Sequence edits in a minibinder designed against FabZ

The target was the bacterial 3-hydroxyacyl-[acyl-carrier-protein] dehydratase FabZ.

Target sequence: MEQAEIQSLLPHRYPFLLVDRIKELDVDRRIVGIKNVTINEPFFQGHFPGRPVMPGVLIIEAMAQVGGVLAFKSTAPTGRPVVYLTGIDGAKFRKPVVPGDQLRFEVDLLKKRPPFWKMQAKAFVDNELVCEAEVTAMVTEEKT

Starting binder sequence: SDALVRRIADSYERSFDKLDSRYEGEGHLELARMKLRRAERGGHDDVARGFREAVRRFERKLAQ

All structures and binding changes were predicted by a model, not measured.

The first mutant carried A39->L in the binder's second helix, where alanine had rested against target Y84. Once this edit was made, the binder was predicted to grip more loosely than the starting design, which remained the running best. The mutant could not be placed reliably on the target, so crowding of Y84 by the larger leucine was only a possible explanation.

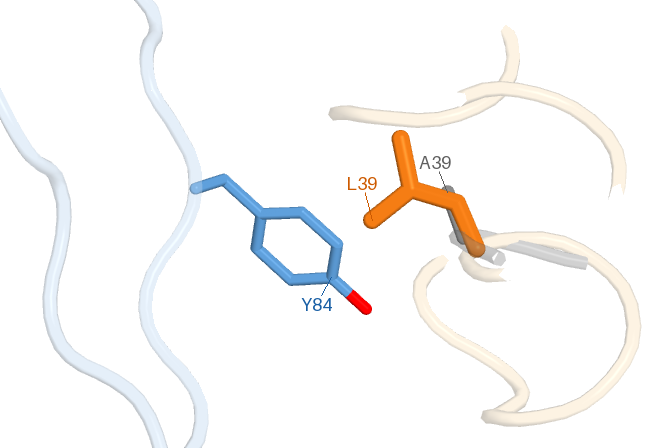
Binder edit A39->L near target Y84, with the mutant laid onto the earlier pose, the old side chain gray, the new one orange and the target blue. In every panel, a dashed line is a polar contact in that particular model; a bond that most other predictions lack is treated as absent in the text.

The second mutant combined H28->F and K35->Q in the same helix. Histidine had touched target V57, and lysine had formed a salt bridge with target E61. The pair seemed to help predicted binding greatly, and both edits were kept. Binder F28 reached target V57, I60, I88 and F93, while binder Q35 lay against target L85 and hydrogen-bonded to its backbone and to target E61. Phenylalanine plausibly suited this hydrophobic patch, and glutamine's amide can both donate and accept hydrogen bonds, but neither edit was tested alone.

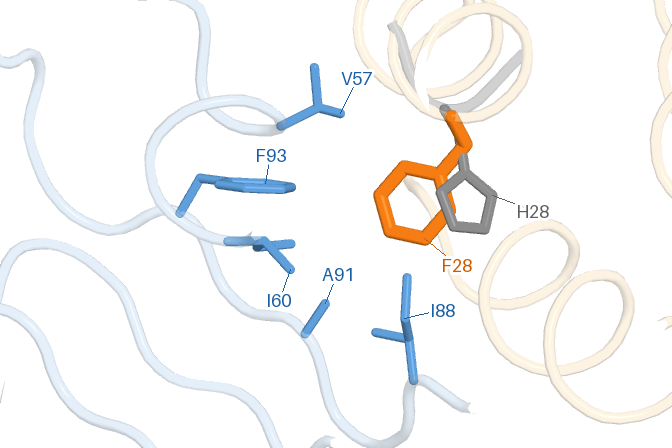
H28->F among target V57, I60, I88 and F93, with the old binder laid onto the new pose.

Y23->L replaced a tyrosine early in the second helix that had hydrogen-bonded to target H47 and touched both H47 and F48. For modelled binding, the edit seemed not to matter, and it was not retained. Leucine kept only the F48 contact, suggesting that the contacts with H47 contributed little at this stage.

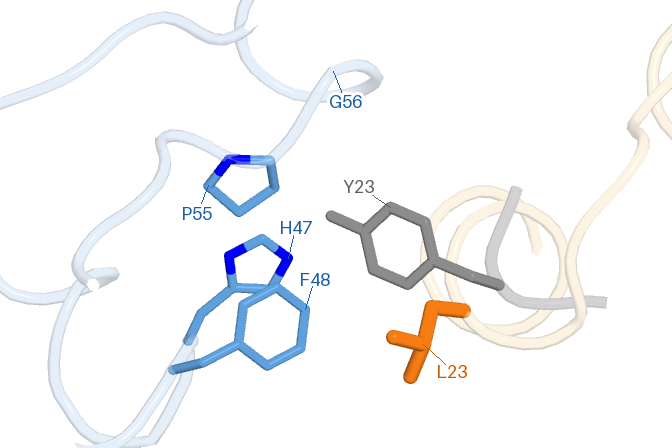
Y23->L beside target H47, F48, P55 and G56.

F51->Y added a hydroxyl to a third-helix ring that had lain against target Y84, L85 and T86. With this edit, the binder was expected to hold less tightly than the running best, so phenylalanine stayed. Tyrosine exchanged those contacts for a hydrogen bond to the target L85 backbone, and binder Q35 lost its own bond there. The hydroxyl may have competed for an already satisfied site.

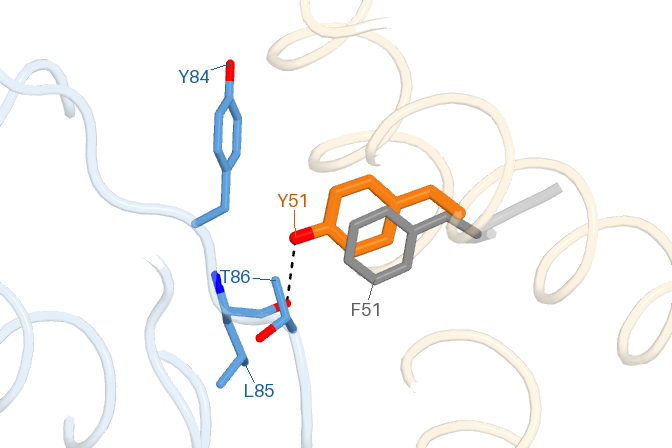
F51->Y beside target Y84, L85 and T86.

The next mutant paired Y12->L in the first helix with A39->M in the second. Tyrosine had hydrogen-bonded to the target L85 backbone and touched target T86 and I88, while alanine had touched target Y84. The combination seemed to hurt predicted binding and was dropped. Leucine retained only the T86 contact, and methionine still met Y84. The missing hydrogen bond, the added bulk at position 39, or both could have been responsible.

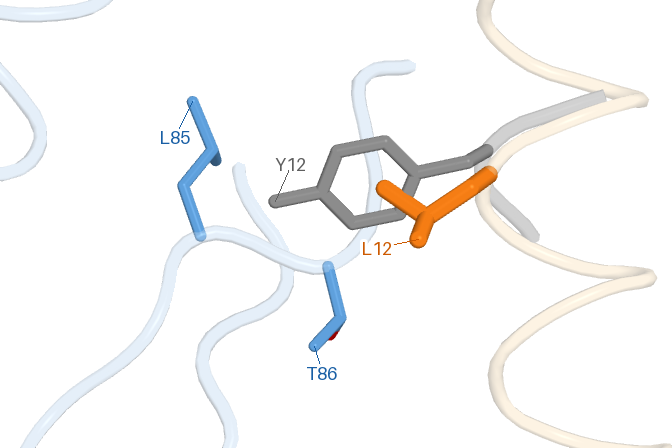
Y12->L near target L85 and T86, with the old binder laid onto the new pose.

S15->L altered a first-helix serine that had touched target I88 and hydrogen-bonded to its backbone. In the model, this edit appeared to help binding, and the mutant became the running best. Leucine gave up the bond but contacted both I88 and F93 of the target, probably covering this nonpolar patch better than serine could. Binder K18 and Y23 also regained hydrogen bonds to the backbones of target A91 and F43, respectively.

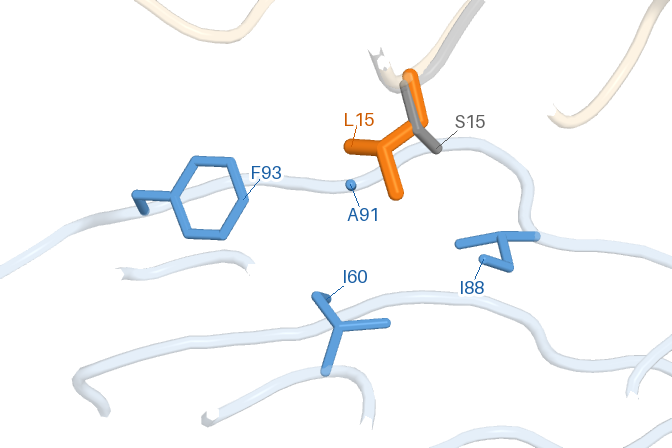
S15->L near target I60, I88, A91 and F93, with the old binder laid onto the new pose.

R7->S and L15->A were made together in the first helix, where arginine had touched target F116 and leucine had touched target I88 and F93. Once both were made, the predicted grip was looser than that of the running best, and neither was kept. Serine had no stable target contact, and alanine reached only I88. Shorter side chains presumably buried less surface, although the cost could not be divided between the edits.

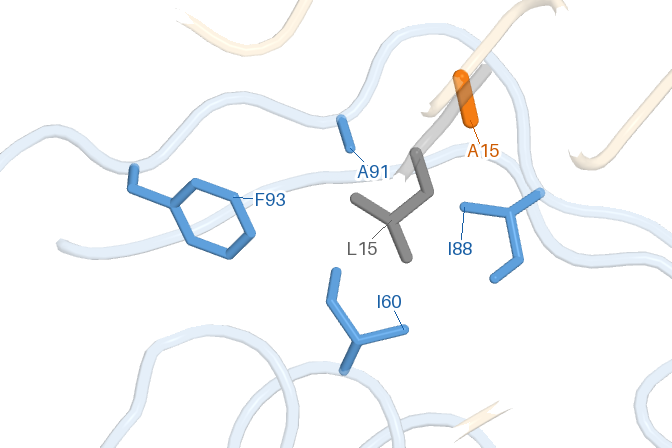
L15->A near target I60, I88, A91 and F93.

Another double mutant carried L31->G in the second helix and V47->A in the third. Leucine had rested on target E61, and valine on target Y84 and M138. These changes seemed to hurt computed binding severely and were discarded. Glycine made no lasting contact, while alanine kept Y84 but lost M138. Reduced packing at either site could have contributed, as could glycine's tendency to destabilize helices.

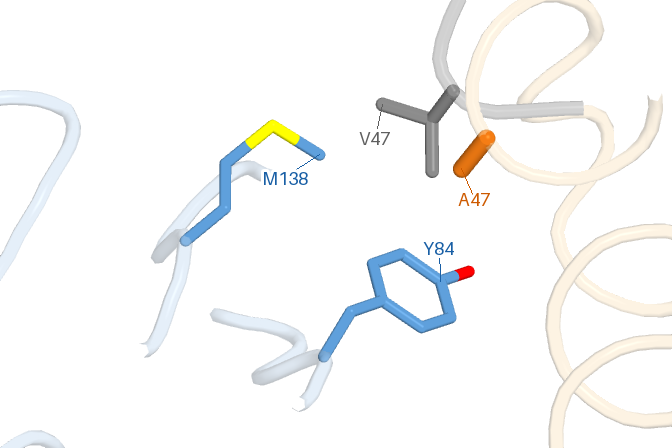
V47->A beside target Y84 and M138.

G42->S lay at the end of the second helix, where the glycine backbone had hydrogen-bonded to the backbone of target K143. By the prediction, the edit helped binding, and it was carried forward. Serine preserved that bond and added contact with target E142. A small polar side chain apparently extended the interface without disturbing the backbone pairing.

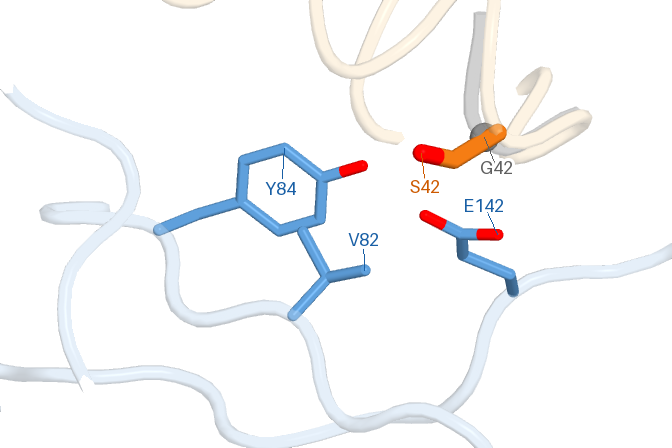
G42->S near target V82, Y84 and E142.

R38->M removed the charge from a second-helix residue that had contacted target P11, V82 and Y84. With methionine in place, the binder was predicted to grip far more loosely than the running best, so arginine was retained. Methionine touched the same residues, leaving the result unexplained by local contacts. Farther away, binder L15 lost target F93 and binder Y23 lost target F43, which hinted at a shift in the overall fit.

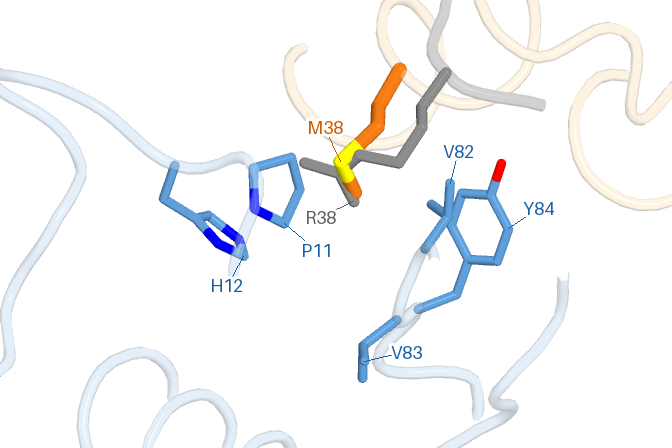
R38->M among target P11, H12, V82, V83 and Y84.

M34->L changed a second-helix methionine that had leaned on target F16. The change seemed to do nothing to predicted binding, and the running best stood. Leucine also met F16, as binder E30 now did. Either nonpolar side chain appeared adequate against this aromatic ring.

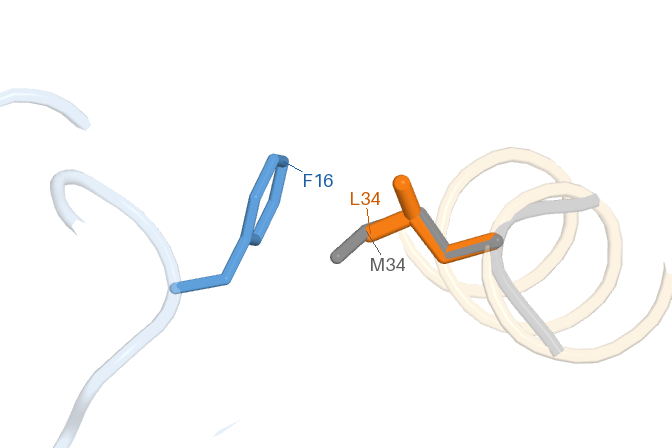
M34->L beside target F16.

S11->V replaced a first-helix serine that had sat against target G87. In the computed comparison, the edit appeared to hurt binding badly, and it was dropped. Valine still touched G87, but binder Y12 lost its packing against target L85 and I88, and binder L15 lost target F93. Because glycine lets a partner approach closely, the branched valine may have wedged the helix away from the target strand.

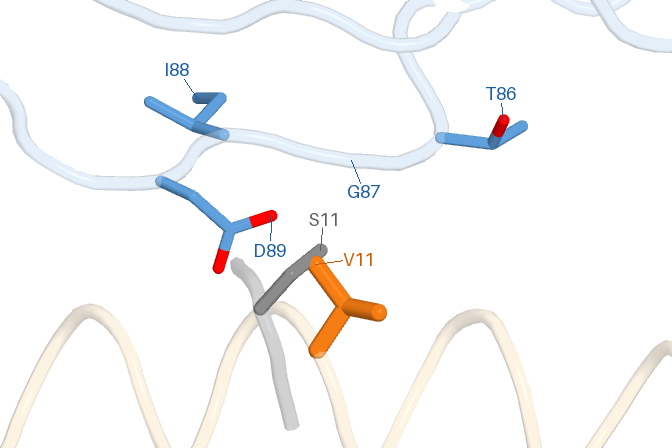
S11->V alongside target T86, G87, I88 and D89.

Y23->R changed a binder tyrosine that by now hydrogen-bonded to the target F43 backbone and touched target F43, G46, H47 and P55. Once it was made, the expected grip was weaker than that of the running best, and tyrosine stayed. Arginine contacted only target F48. The leucine tolerated earlier had done likewise, suggesting that tyrosine had become more valuable since settling against F43.

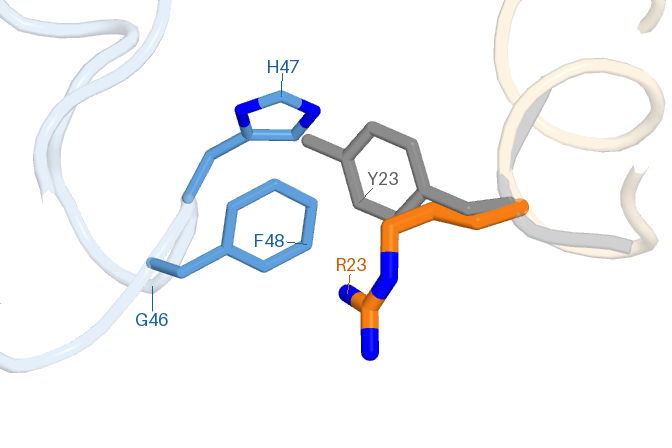
Y23->R near target G46, H47 and F48, with the old binder laid onto the new pose.

F51->Y was then made in the updated running best, where the binder phenylalanine touched only target Y84. The change seemed to hurt modelled binding greatly and was not kept. Tyrosine again bonded to the target L85 backbone, and this time binder Y12 lost its bond there. In both backgrounds, the new hydrogen bond appeared to come at the expense of an existing one and of ring packing.

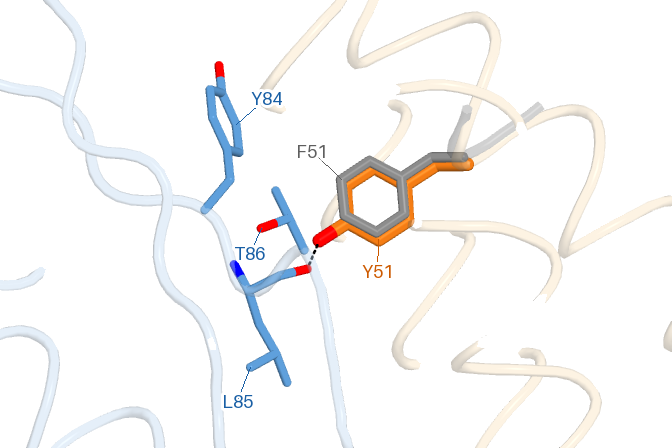
F51->Y next to target Y84, L85 and T86.

S42->N enlarged the binder serine that had touched target E142 and shared a backbone hydrogen bond with target K143. For predicted binding, this edit appeared highly damaging, and serine was retained. Asparagine still met E142, but the backbone bond disappeared. The bulkier amide may have prevented the close approach that both glycine and serine allowed.

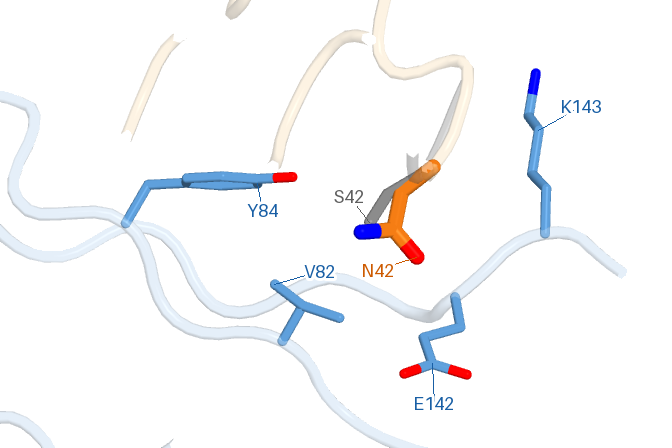
S42->N near target V82, Y84, E142 and K143.

R38->L replaced the binder arginine lying against target P11, V82 and Y84. With leucine there, the binder was predicted to hold more loosely than the running best, and the edit was set aside. Leucine kept V82 and Y84 but missed P11. Since methionine had kept P11 and still fared poorly, arginine's charge or hydrogen-bonding capacity may have mattered, although the contacts did not establish this.

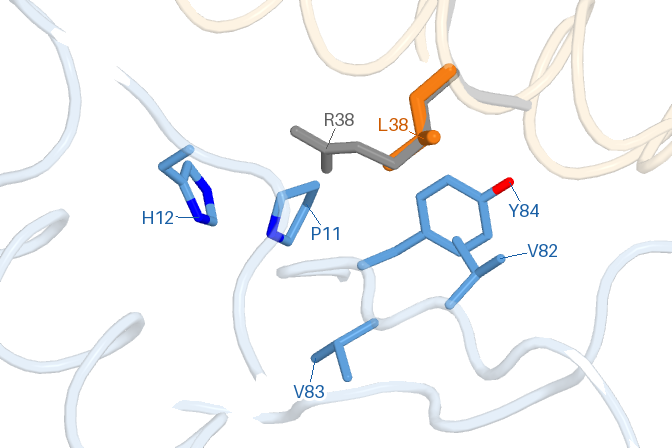
R38->L among target P11, H12, V82, V83 and Y84.

Y23->F removed the hydroxyl from the binder tyrosine that bonded to the target F43 backbone and touched target F43, G46, H47 and P55. The change seemed to hurt computed binding and was discarded. Phenylalanine lay against target H47 and F48 without the hydrogen bond. The hydroxyl therefore probably helped anchor the ring in this background.

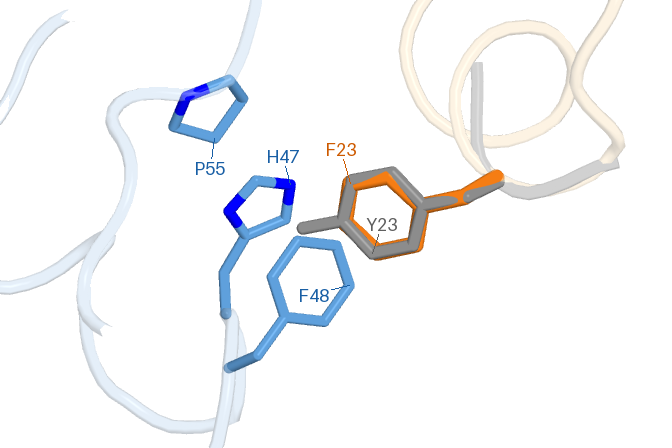
Y23->F near target H47, F48 and P55, with the old binder laid onto the new pose.

G27->I added a side chain at a second-helix position that had made no consistent target contact. In the model, the edit appeared to help binding, and the mutant became the running best. Isoleucine contacted target P55, V57 and L58, while binder Y23 and E24 gave up some nearby packing. It probably filled unused space over a hydrophobic surface, and replacing glycine may also have steadied the helix.

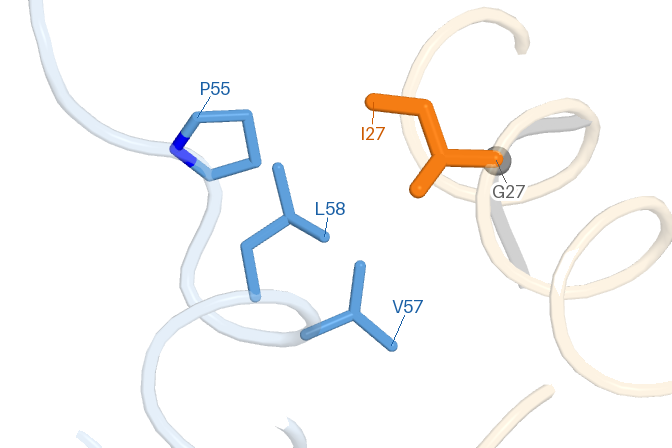
G27->I beside target P55, V57 and L58.

A39->K put a long, charged side chain in place of the binder alanine touching target Y84. Once it was made, the predicted grip was looser than that of the running best, so alanine stayed. Lysine still touched Y84, but binder Y12 and Q35 no longer packed against target L85. Together with the other mutants at position 39, this suggested limited room beside Y84.

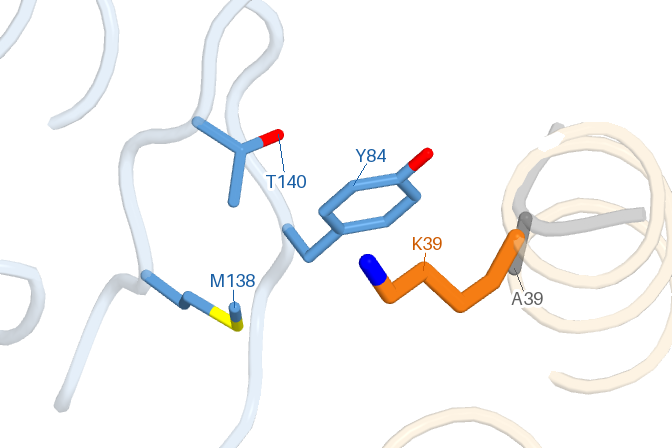
A39->K near target Y84, M138 and T140.

The best design overall carried S15->L, G27->I, H28->F, K35->Q and G42->S. Its interface was modelled with confidence, and it was predicted to bind far better than the starting design.

Final binder sequence: SDALVRRIADSYERLFDKLDSRYEGEIFLELARMQLRRAERSGHDDVARGFREAVRRFERKLAQ

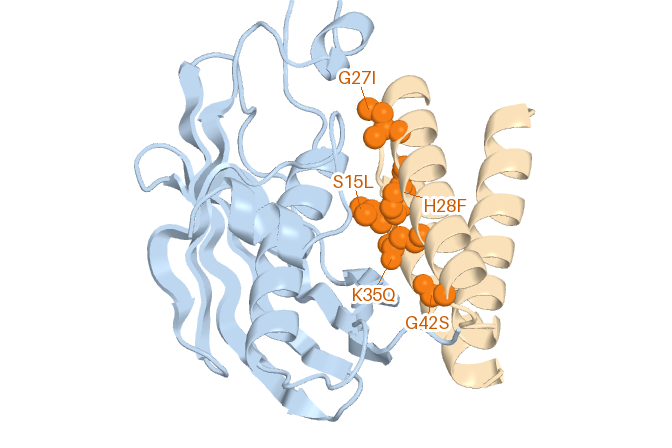
The final complex, with the target pale blue, the binder pale orange and side chains that differ from the start shown as orange spheres.

The predictions favored substantial hydrophobic side chains at binder positions 15, 27 and 28, covering target P55, V57, L58, I88 and F93, although phenylalanine at 28 was introduced only together with glutamine at 35. They also favored designs that kept hydrogen bonds to the target backbone, from binder Y12 and Q35 to target L85, from binder Y23 to target F43, and from the backbone of binder S42 to target K143. Near target Y84, the preferred binder residues were arginine at 38 and phenylalanine at 51, while methionine or leucine served at 34 against target F16.

The predictions disfavored bulkier replacements for binder S11, A39 and S42, nonpolar replacements for binder R38, and a hydroxyl at position 51. Trimming binder R7 and L15 together, or L31 and V47 together, was also unfavorable. Overall, they favored filling open hydrophobic space while keeping side chains small where the two proteins already lay close.